A tryptophan on a helix of the target, a phasin domain-containing protein from Paraburkholderia, sits amid phenylalanines, leucines and methionines, with charged residues at the edges of the patch. An 86-residue minibinder is modelled against this surface.

Target sequence: MSPRPGERDAAFPVELDPSFIRVSMDMWRKATDMQIPLHDAFKIHFMERRKSLLEGFEKTGKAWLAMLRAMKPTSNASELVALRADIEEFVRWAEDGLETLARLGSGHDA

Starting binder sequence: MTPEELLERLKEAFERILELLEAAEKPNGSPSSSPTSMFIRILKKLLRIIEENEVSEEHLEELLEANDDLEDEFEDAYEAMRPYRE

Backbone model:
């Protein structure tokens, strides 16, 4: 039984945002130490569903920001500002990943 | 449809995703630079804030819908790997 990942591996590293790949691989490594069958499933489908996951992360983060924006400042205003900044950084990460996927898919095959 | 029911569903959905991500992330070590660590930290803070504040039904519904979409992607991955589990 010959493995054939070599032909697919070259396309895989070139098409993907490096920071998204790093997060995915870190998730797979830690999960493998706990439950290999479940996290093997995540690895395979995570790689094939990257766009949908990034769109989900972006939608979720923007919904979080809309909720926080509707809240009025209280005695915990500094905590809410820090949380908003964290969410904005997370949304920016997801948007950057989507832009990378779009650029790779739209004609930068090189 | 009540705000309390929506909040409980959202909390359960957040906790489900948190369990998955925390299993994938080191419990200690990295600073908050990893996207997985950021998501975990954000979810924990959101869970507390949503429980402590009045959040409109419309916002709770939006959060639940977005989270349901994300959870569906994780569940689809889990189910697709069922033949490989023993």
């Amino acid at each position: 039984m010959s493995p054939r990942p070599g032909e697919r591996d070259a396309a895989f590293p070139v098409e993907l945002d490096p920071s998204f790949i790093r997060v995915s691989m870190d998730m797979w490594r830690k999960a493998t130490d706990m439950q290999i069958p479940l996290h093997d499933a995540f690895k395979i489908h995570f790689m094939e569903r990257r766009k949908s996951l990034l769109e989900g992360f972006e939608k979720t983060g923007k919904a979080w920001l809309a909720m926080l924006r509707a809240m009025k400042p209280t005695s915990n205003a500094s905590e809410l500002v820090a949380l908003r900044a964290d969410i904005e950084e997370f949304v920016r990460w997801a948007e950057d990943g989507l832009e990378t996927l779009a650029r790779l898919g739209s004609g930068h095959d090189a | 449809m009540t705000p309390e029911e929506l909040l409980e569903r959202l909390k359960e959905a957040f906790e489900r995703i948190l369990e998955l991500l925390e299993a994938a992330e080191k419990p200690n070590g990295s600073p908050s630079s990893s996207p997985t660590s950021m998501f975990i930290r954000i979810l924990k803070k959101l869970l507390r804030i949503i429980e402590e504040n009045e959040v409109s039904e419309e916002h709770l519904e939006e959060l639940l819908e977005a989270n349901d979409d994300l959870e569906d992607e994780f569940e689809d991955a889990y189910e697709a790997m069922r033949p490989y589990r023993e």

All structures and binding outcomes here come from a predictive model, and none has been measured in an experiment.

That tryptophan is Trp64. The binder's second helix covers it and the target's nearby Phe90, while its third helix runs along the target from Met67 toward His45. A script chooses the edits, and each variant is compared with the template, the best design so far, initially the starting binder. Edited positions always belong to the binder, and the residues they touch to the target.

## Variant 1: T36L and L70K

Thr36, on the second helix, has no steady target contact; Leu70, on the third, rests on Gly56 and Phe57. Predicted affinity decreases, and the model finds no reliable pose. Burying a charged lysine against a phenyl ring is a plausible cost, though T36L may contribute.

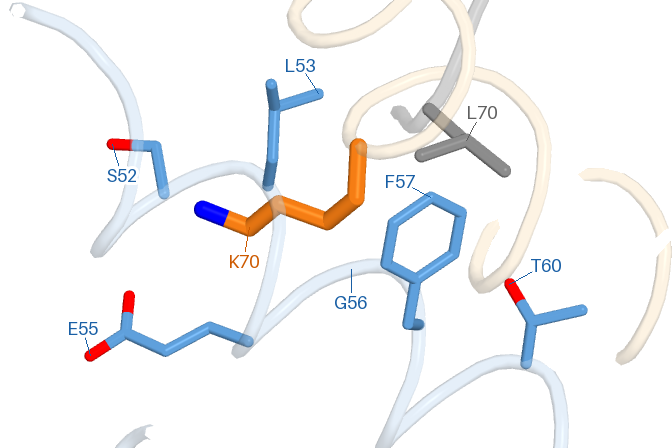
L70K near the target's Gly56 and Phe57, with the old side chain gray, the new one orange and target residues blue, as in all close-ups. Only one of the repeated predictions is pictured each time, with dashes for its possible hydrogen bonds; the description keeps to bonds found in a majority of the models.

## Variant 2: I42L

Ile42, on the second helix, nestles among Trp64, Asp86, Ile87 and Phe90. With leucine, predicted affinity is essentially unchanged, so the template stays. The isomer keeps the same partners, although the pose shifts and the binder's Leu46 loses the target's Leu83.

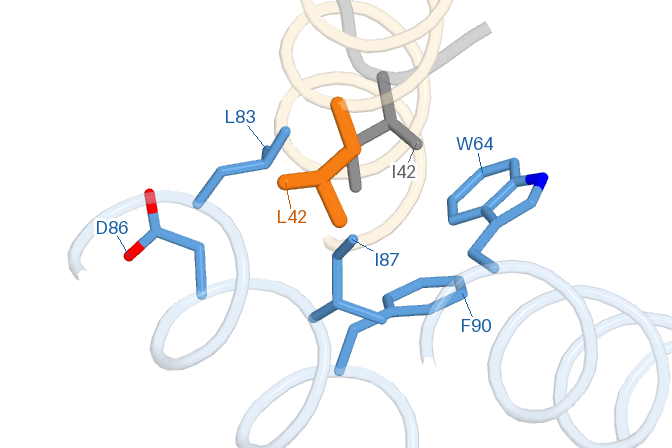
I42L among the target's Trp64, Asp86, Ile87 and Phe90.

## Variant 3: F39M

Phe39, a turn earlier, lies against the aromatic trio of Phe57, Trp64 and Phe90. Methionine is superior by the score, and this variant becomes the template. Met39 keeps Phe57 and Phe90 but leaves Trp64, and a shifted pose brings the binder's Ala24 onto the target's Pro18. A flexible chain may settle among these rings more easily than another rigid ring.

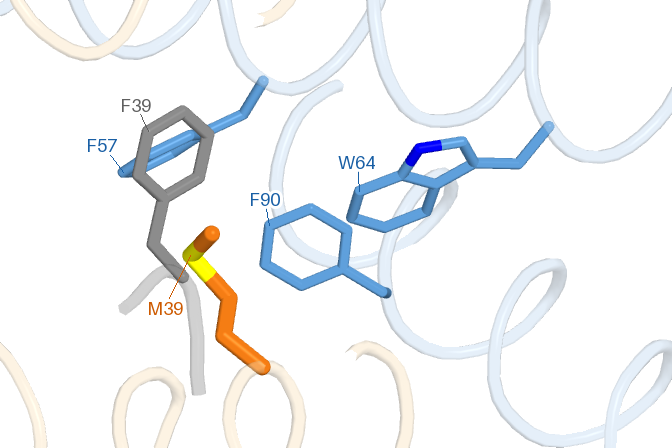
F39M beside the target's Phe57, Trp64 and Phe90.

## Variant 4: A24I and I42L

Ala24, on the first helix, touches Pro18, while Ile42 now reaches Leu83 as well as its earlier partners. Predicted affinity decreases sharply, with no dependable pose. Isoleucine may crowd Pro18, but leucine at 42 may also fit this template less well than the previous one.

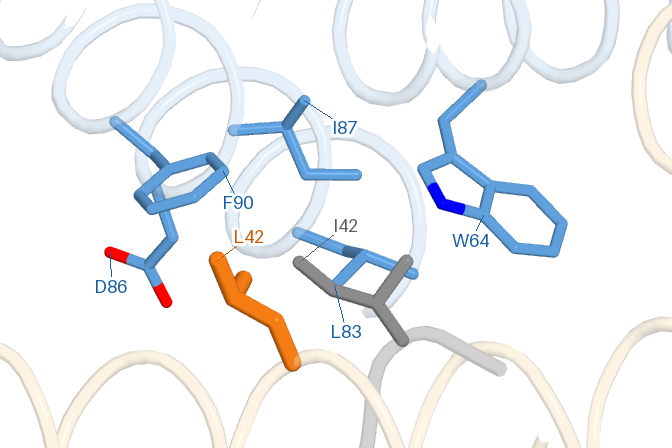
I42L with the target's Trp64, Leu83, Ile87 and Phe90.

## Variant 5: M38S and I42V

Met38, on the second helix, covers Glu89 and Phe90, next to the pocket that Ile42 fills. The pair is expected to hurt badly, and the model cannot place the binder with confidence. Both edits shorten side chains around Phe90, probably leaving it poorly covered; their shares cannot be separated.

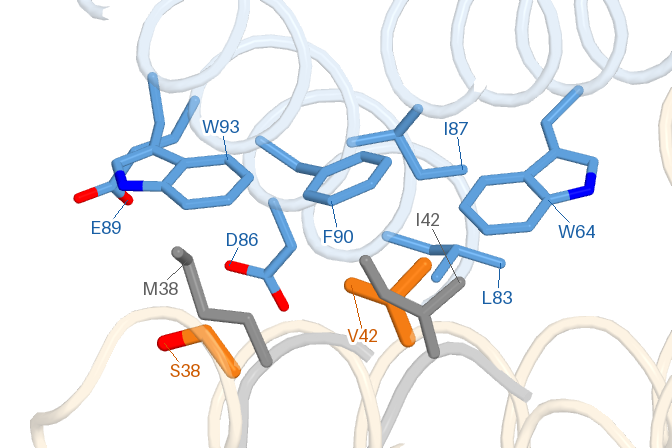
M38S and I42V near the target's Trp64, Glu89 and Phe90.

## Variant 6: L46K and E75S

Leu46, on the second helix, contacts Trp64 and Leu83; Glu75, on the third, has no lasting partner. The score hardly moves, and the template is retained. The binder, however, adopts a different pose, in which Lys46 only grazes Asp17 and Ser19 and Ser75 remains unengaged. The tie is therefore no evidence that lysine suits the surface beside Trp64.

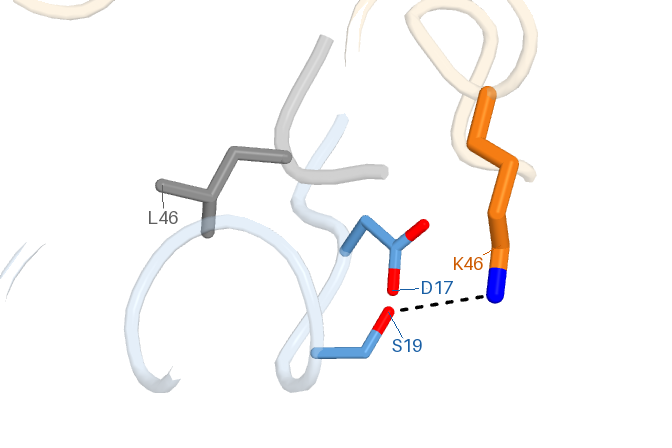
L46K with the target's Asp17 and Ser19.

## Variant 7: L70V and D76A

On the third helix, Leu70 leans on Phe57 and Asp76 just brushes Arg49. This variant is far inferior by the score and has no trustworthy pose. Valine may be too short to reach Phe57, and alanine removes a negative charge near the arginine; either could matter.

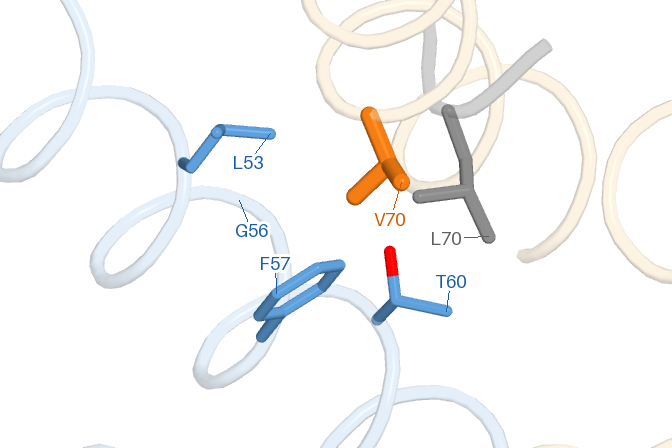
L70V near the target's Leu53, Gly56 and Phe57.

## Variant 8: I42K

Ile42 occupies the largely nonpolar pocket lined by Trp64, Leu83, Ile87 and Phe90, with Asp86 alongside. Lysine causes a steep decrease in predicted affinity, and no convincing pose emerges. Pairing with Asp86 might seem possible, but stripping water from a charge in this pocket probably costs too much.

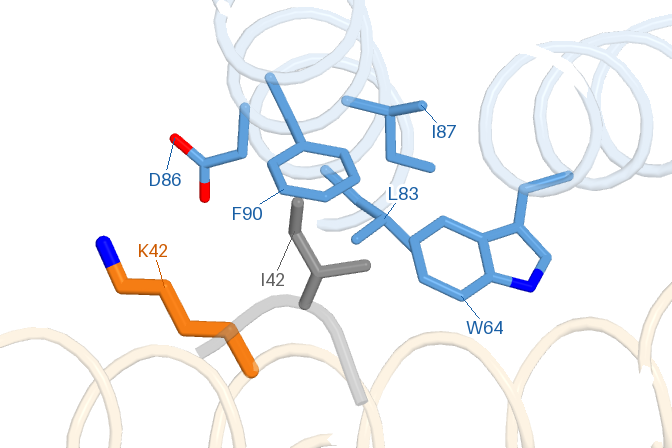
I42K with the target's Trp64, Asp86, Ile87 and Phe90.

## Variant 9: E75F

Glu75 sits on the third helix without a regular target contact. Predicted affinity increases with phenylalanine, and the edit enters the template. The new ring meets Phe20. Elsewhere, the binder's Pro35 and Met81 gain the target's Trp28 and Val23, respectively, while its Ala24 leaves Pro18. Since serine made no contact here, a large nonpolar group is probably what recruits this part of the target.

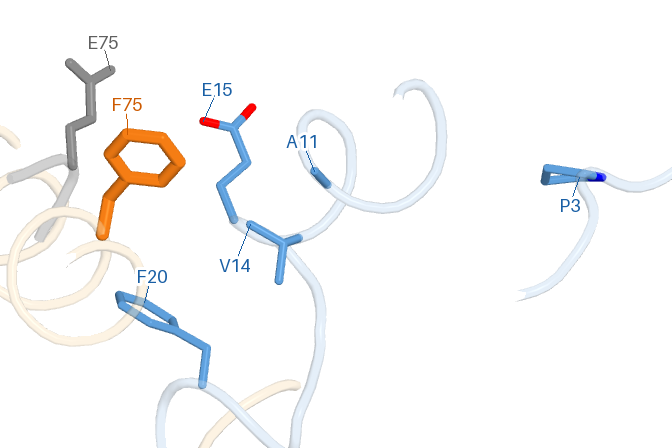
E75F near the target's Val14, Glu15 and Phe20.

## Variant 10: I42L

In the new template, Ile42 still touches Trp64, Asp86, Ile87 and Phe90. This time leucine alone is expected to hurt severely, and the pose becomes uncertain. The contacts do not explain the contrast with variant 2, but a neutral result on one template need not transfer to another.

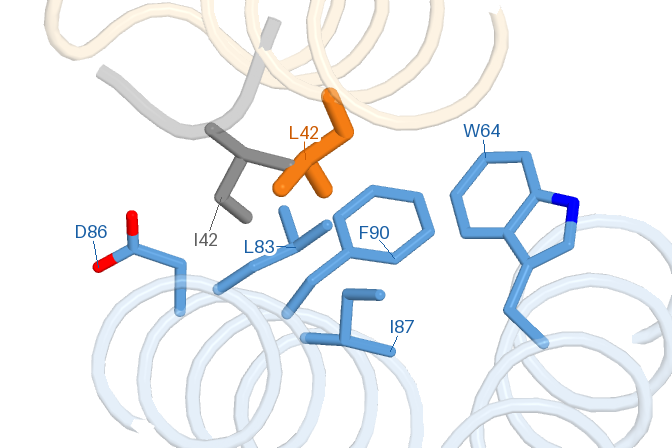
I42L beside the target's Trp64, Ile87 and Phe90.

## Variant 11: A80D

Ala80, late in the third helix, lies against Arg49. Aspartate is inferior by the score. It does form a salt bridge with Arg49, and it both contacts and hydrogen-bonds to His45. But the pose shifts: although the binder's Tyr84 gains the target's Met27, its Leu20 and Ala23 lose their hold on the target's Leu16, Pro18 and Ile21. The lost nonpolar packing may outweigh the new polar bonds.

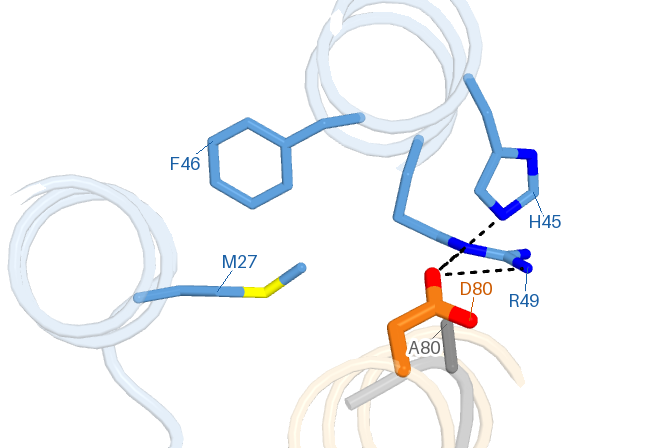
A80D with the target's His45 and Arg49.

## Variant 12: L63Y and F75Y

Both positions are on the third helix, Leu63 against Ala63, Trp64 and Met67, and Phe75 against Phe20. Predicted affinity decreases greatly, and no pose is well supported. Tyrosine may be too bulky at 63, or its hydroxyl unwelcome at 75.

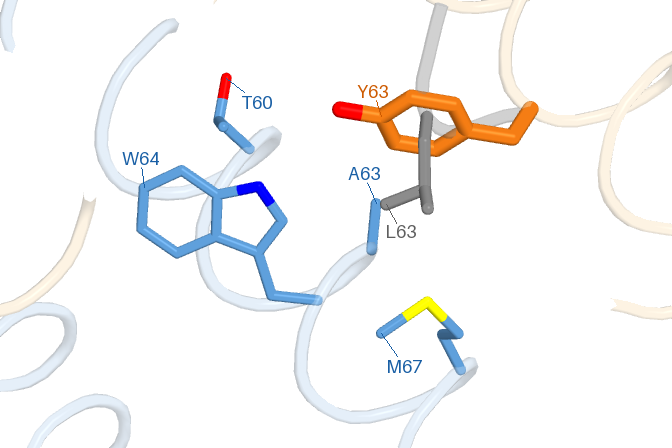
L63Y by the target's Ala63, Trp64 and Met67.

## Variant 13: I49V and L63M

Ile49, near the end of the second helix, touches Met71 and Leu80; Leu63 again faces Ala63, Trp64 and Met67. Together the edits are expected to help, and both are carried forward. Val49 adds Met67 to its partners and Met63 keeps those of leucine, while the binder's Ile50 and Pro35 lose the target's Met67 and Met25, respectively. Easier packing around Met67 is a possible reason, but neither edit is tested alone.

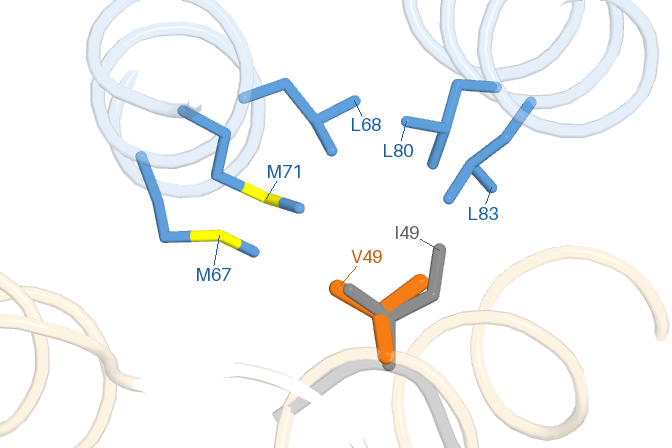
I49V among the target's Met67, Met71 and Leu80.

## Variant 14: E62D and Y78N

Along the third helix, Glu62 contacts Ala63 and Tyr78 contacts Phe20. The variant is superior by the score and replaces the template. Asp62 only skims Ala63, whereas Asn78 touches Leu16 and Phe20 and hydrogen-bonds to the backbone of Asp17. A small amide suits a loop with exposed backbone, though the gain belongs to the pair.

The pose also shifts. The binder's Met39 gains Trp64 and its Met81 gains Phe20, while its Ala24, Arg41 and Phe74 give up interactions with the target's Arg22, Asp86 and Ser24, respectively.

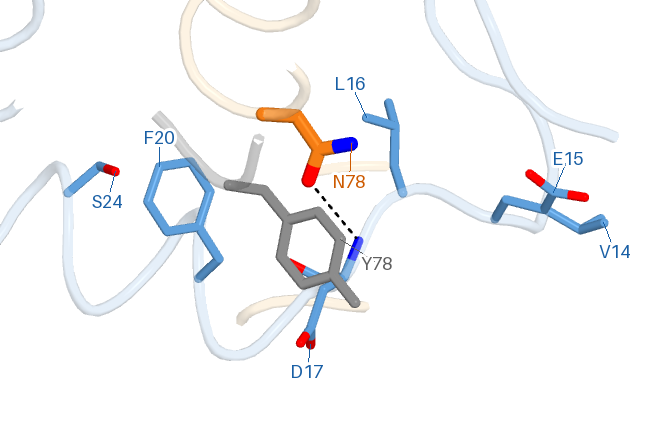
Y78N with the target's Leu16, Asp17 and Phe20.

## Variant 15: I42L and D76A

Ile42 holds its usual place between Trp64 and Phe90, and Asp76 lightly touches Arg49. Predicted affinity decreases. Both replacements keep their partners, but in a shifted pose the binder's Leu46 gains Ile87, while its Met38 loses Glu89 and its Met81 loses Phe20. Leucine's different branching may disturb neighboring packing, although the lost charge could also count.

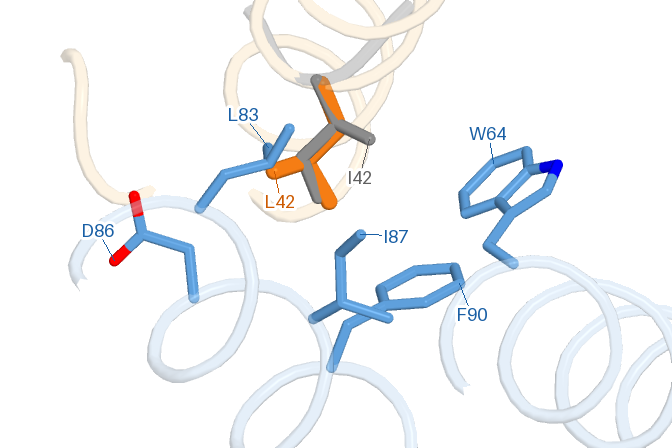
I42L amid the target's Trp64, Asp86, Ile87 and Phe90.

## Variant 16: L46V

Leu46 now contacts only Trp64. Valine makes no appreciable difference to the score and is not adopted. It keeps Trp64 and adds Leu83, suggesting that this position has some latitude in nonpolar size.

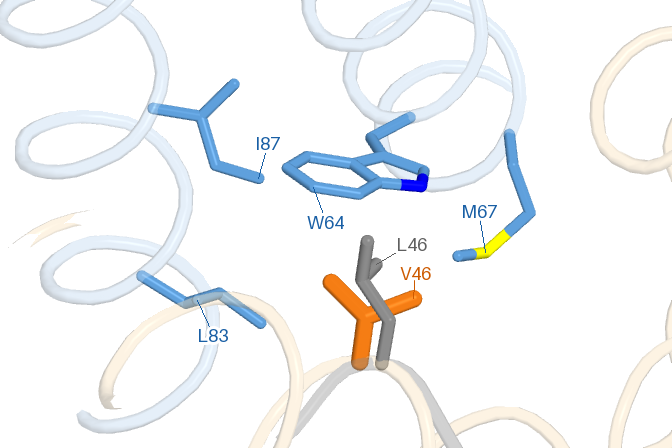
L46V with the target's Trp64 and Leu83.

## Variant 17: K45R and R85N

Lys45, on the second helix, lies along Leu83 and forms a salt bridge with Asp86. Arg85, near the binder's end, glances off Asp17 and Phe20. The combination is expected to hurt. Arg45 preserves lysine's interactions, Asn85 has no steady contact, and the binder's Glu73 loses its salt bridge to the target's Arg49. That loss may matter, but cannot be assigned to either edit.

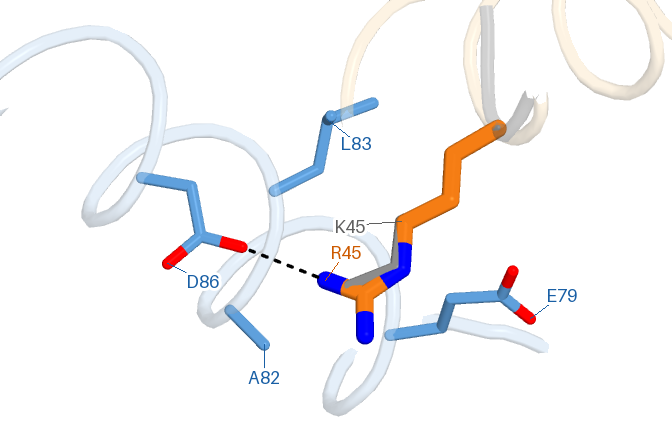
K45R beside the target's Leu83 and Asp86.

## Variant 18: I42L and K45R

Ile42 fills the pocket by Trp64 and Phe90, and Lys45 pairs with Asp86 at its rim. The result is inferior by the score. Both new residues keep the old contacts, yet the binder's Leu46 again gains Ile87 and its Met38 again loses Glu89. This echo of variant 15 suggests that the shared I42L causes the repacking, without clearing K45R of a cost.

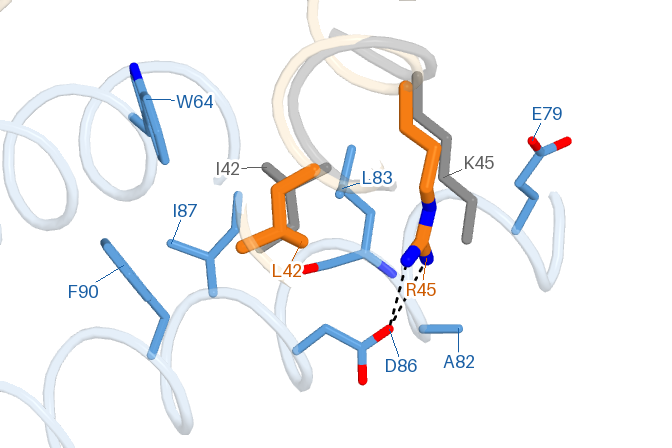
I42L and K45R with the target's Trp64, Leu83, Asp86 and Phe90.

## Variant 19: A24L

Ala24, on the first helix, is back against Pro18 in this template. With leucine, predicted affinity decreases markedly. Leu24 finds no stable partner, the pose shifts, and the target's Met67 trades the binder's Val49 for Ile50. Together with variant 4, this suggests little room for a larger side chain at 24.

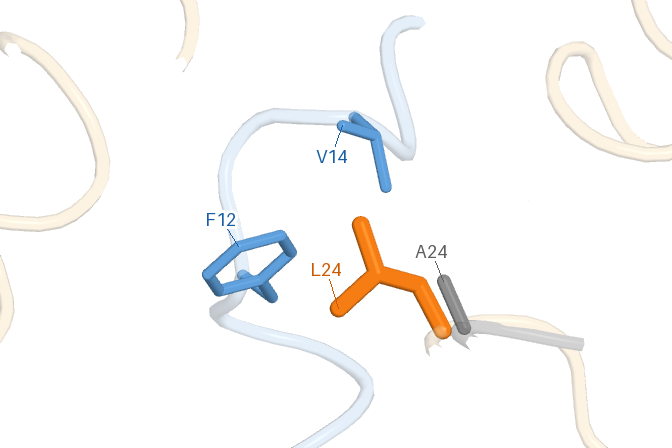
A24L near the target's Phe12 and Val14.

## What the target favors

The best design is variant 14, which carries F39M, I49V, E62D, L63M, E75F and Y78N. Its predicted affinity is far above that of the starting binder, and its interface is modelled with confidence.

Final binder sequence: MTPEELLERLKEAFERILELLEAAEKPNGSPSSSPTSMMIRILKKLLRVIEENEVSEEHLEDMLEANDDLEDEFFDANEAMRPYRE

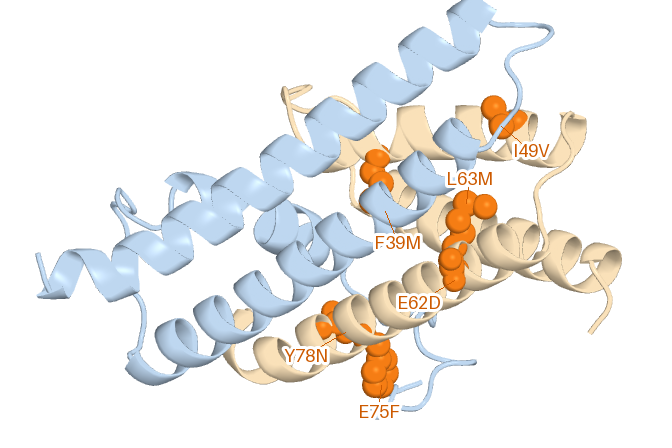
The final complex, with the target pale blue, the binder pale orange and side chains that differ from the start as orange spheres.

The predictions favor close nonpolar packing around the target's Phe57, Trp64, Met67 and Phe90, supplied by binder positions 38, 39, 42, 46, 49, 63 and 70. Methionine is preferred to phenylalanine at 39, and isoleucine is the safest choice at 42. Leucine or valine serves at 46, and Val49 with Met63 is favored as a pair. At the rim, the binder's Lys45, Asp69 and Glu73 form salt bridges with the target's Asp86, Lys59 and Arg49, respectively.

A second patch, around the target's Leu16, Pro18 and Phe20, favors a small alanine at binder position 24 and, in combination with Asp62, a backbone-binding asparagine at 78. Phenylalanine is favored over glutamate at 75, although it has no steady contact in the final model.

The predictions argue against charge at 42, leucine there in the later templates, bulk at 24 and aspartate at 80. More tentatively, since the evidence comes from paired edits, they discourage shortening Met38, replacing Leu70, placing tyrosine at 63 or 75, and exchanging Lys45 for arginine.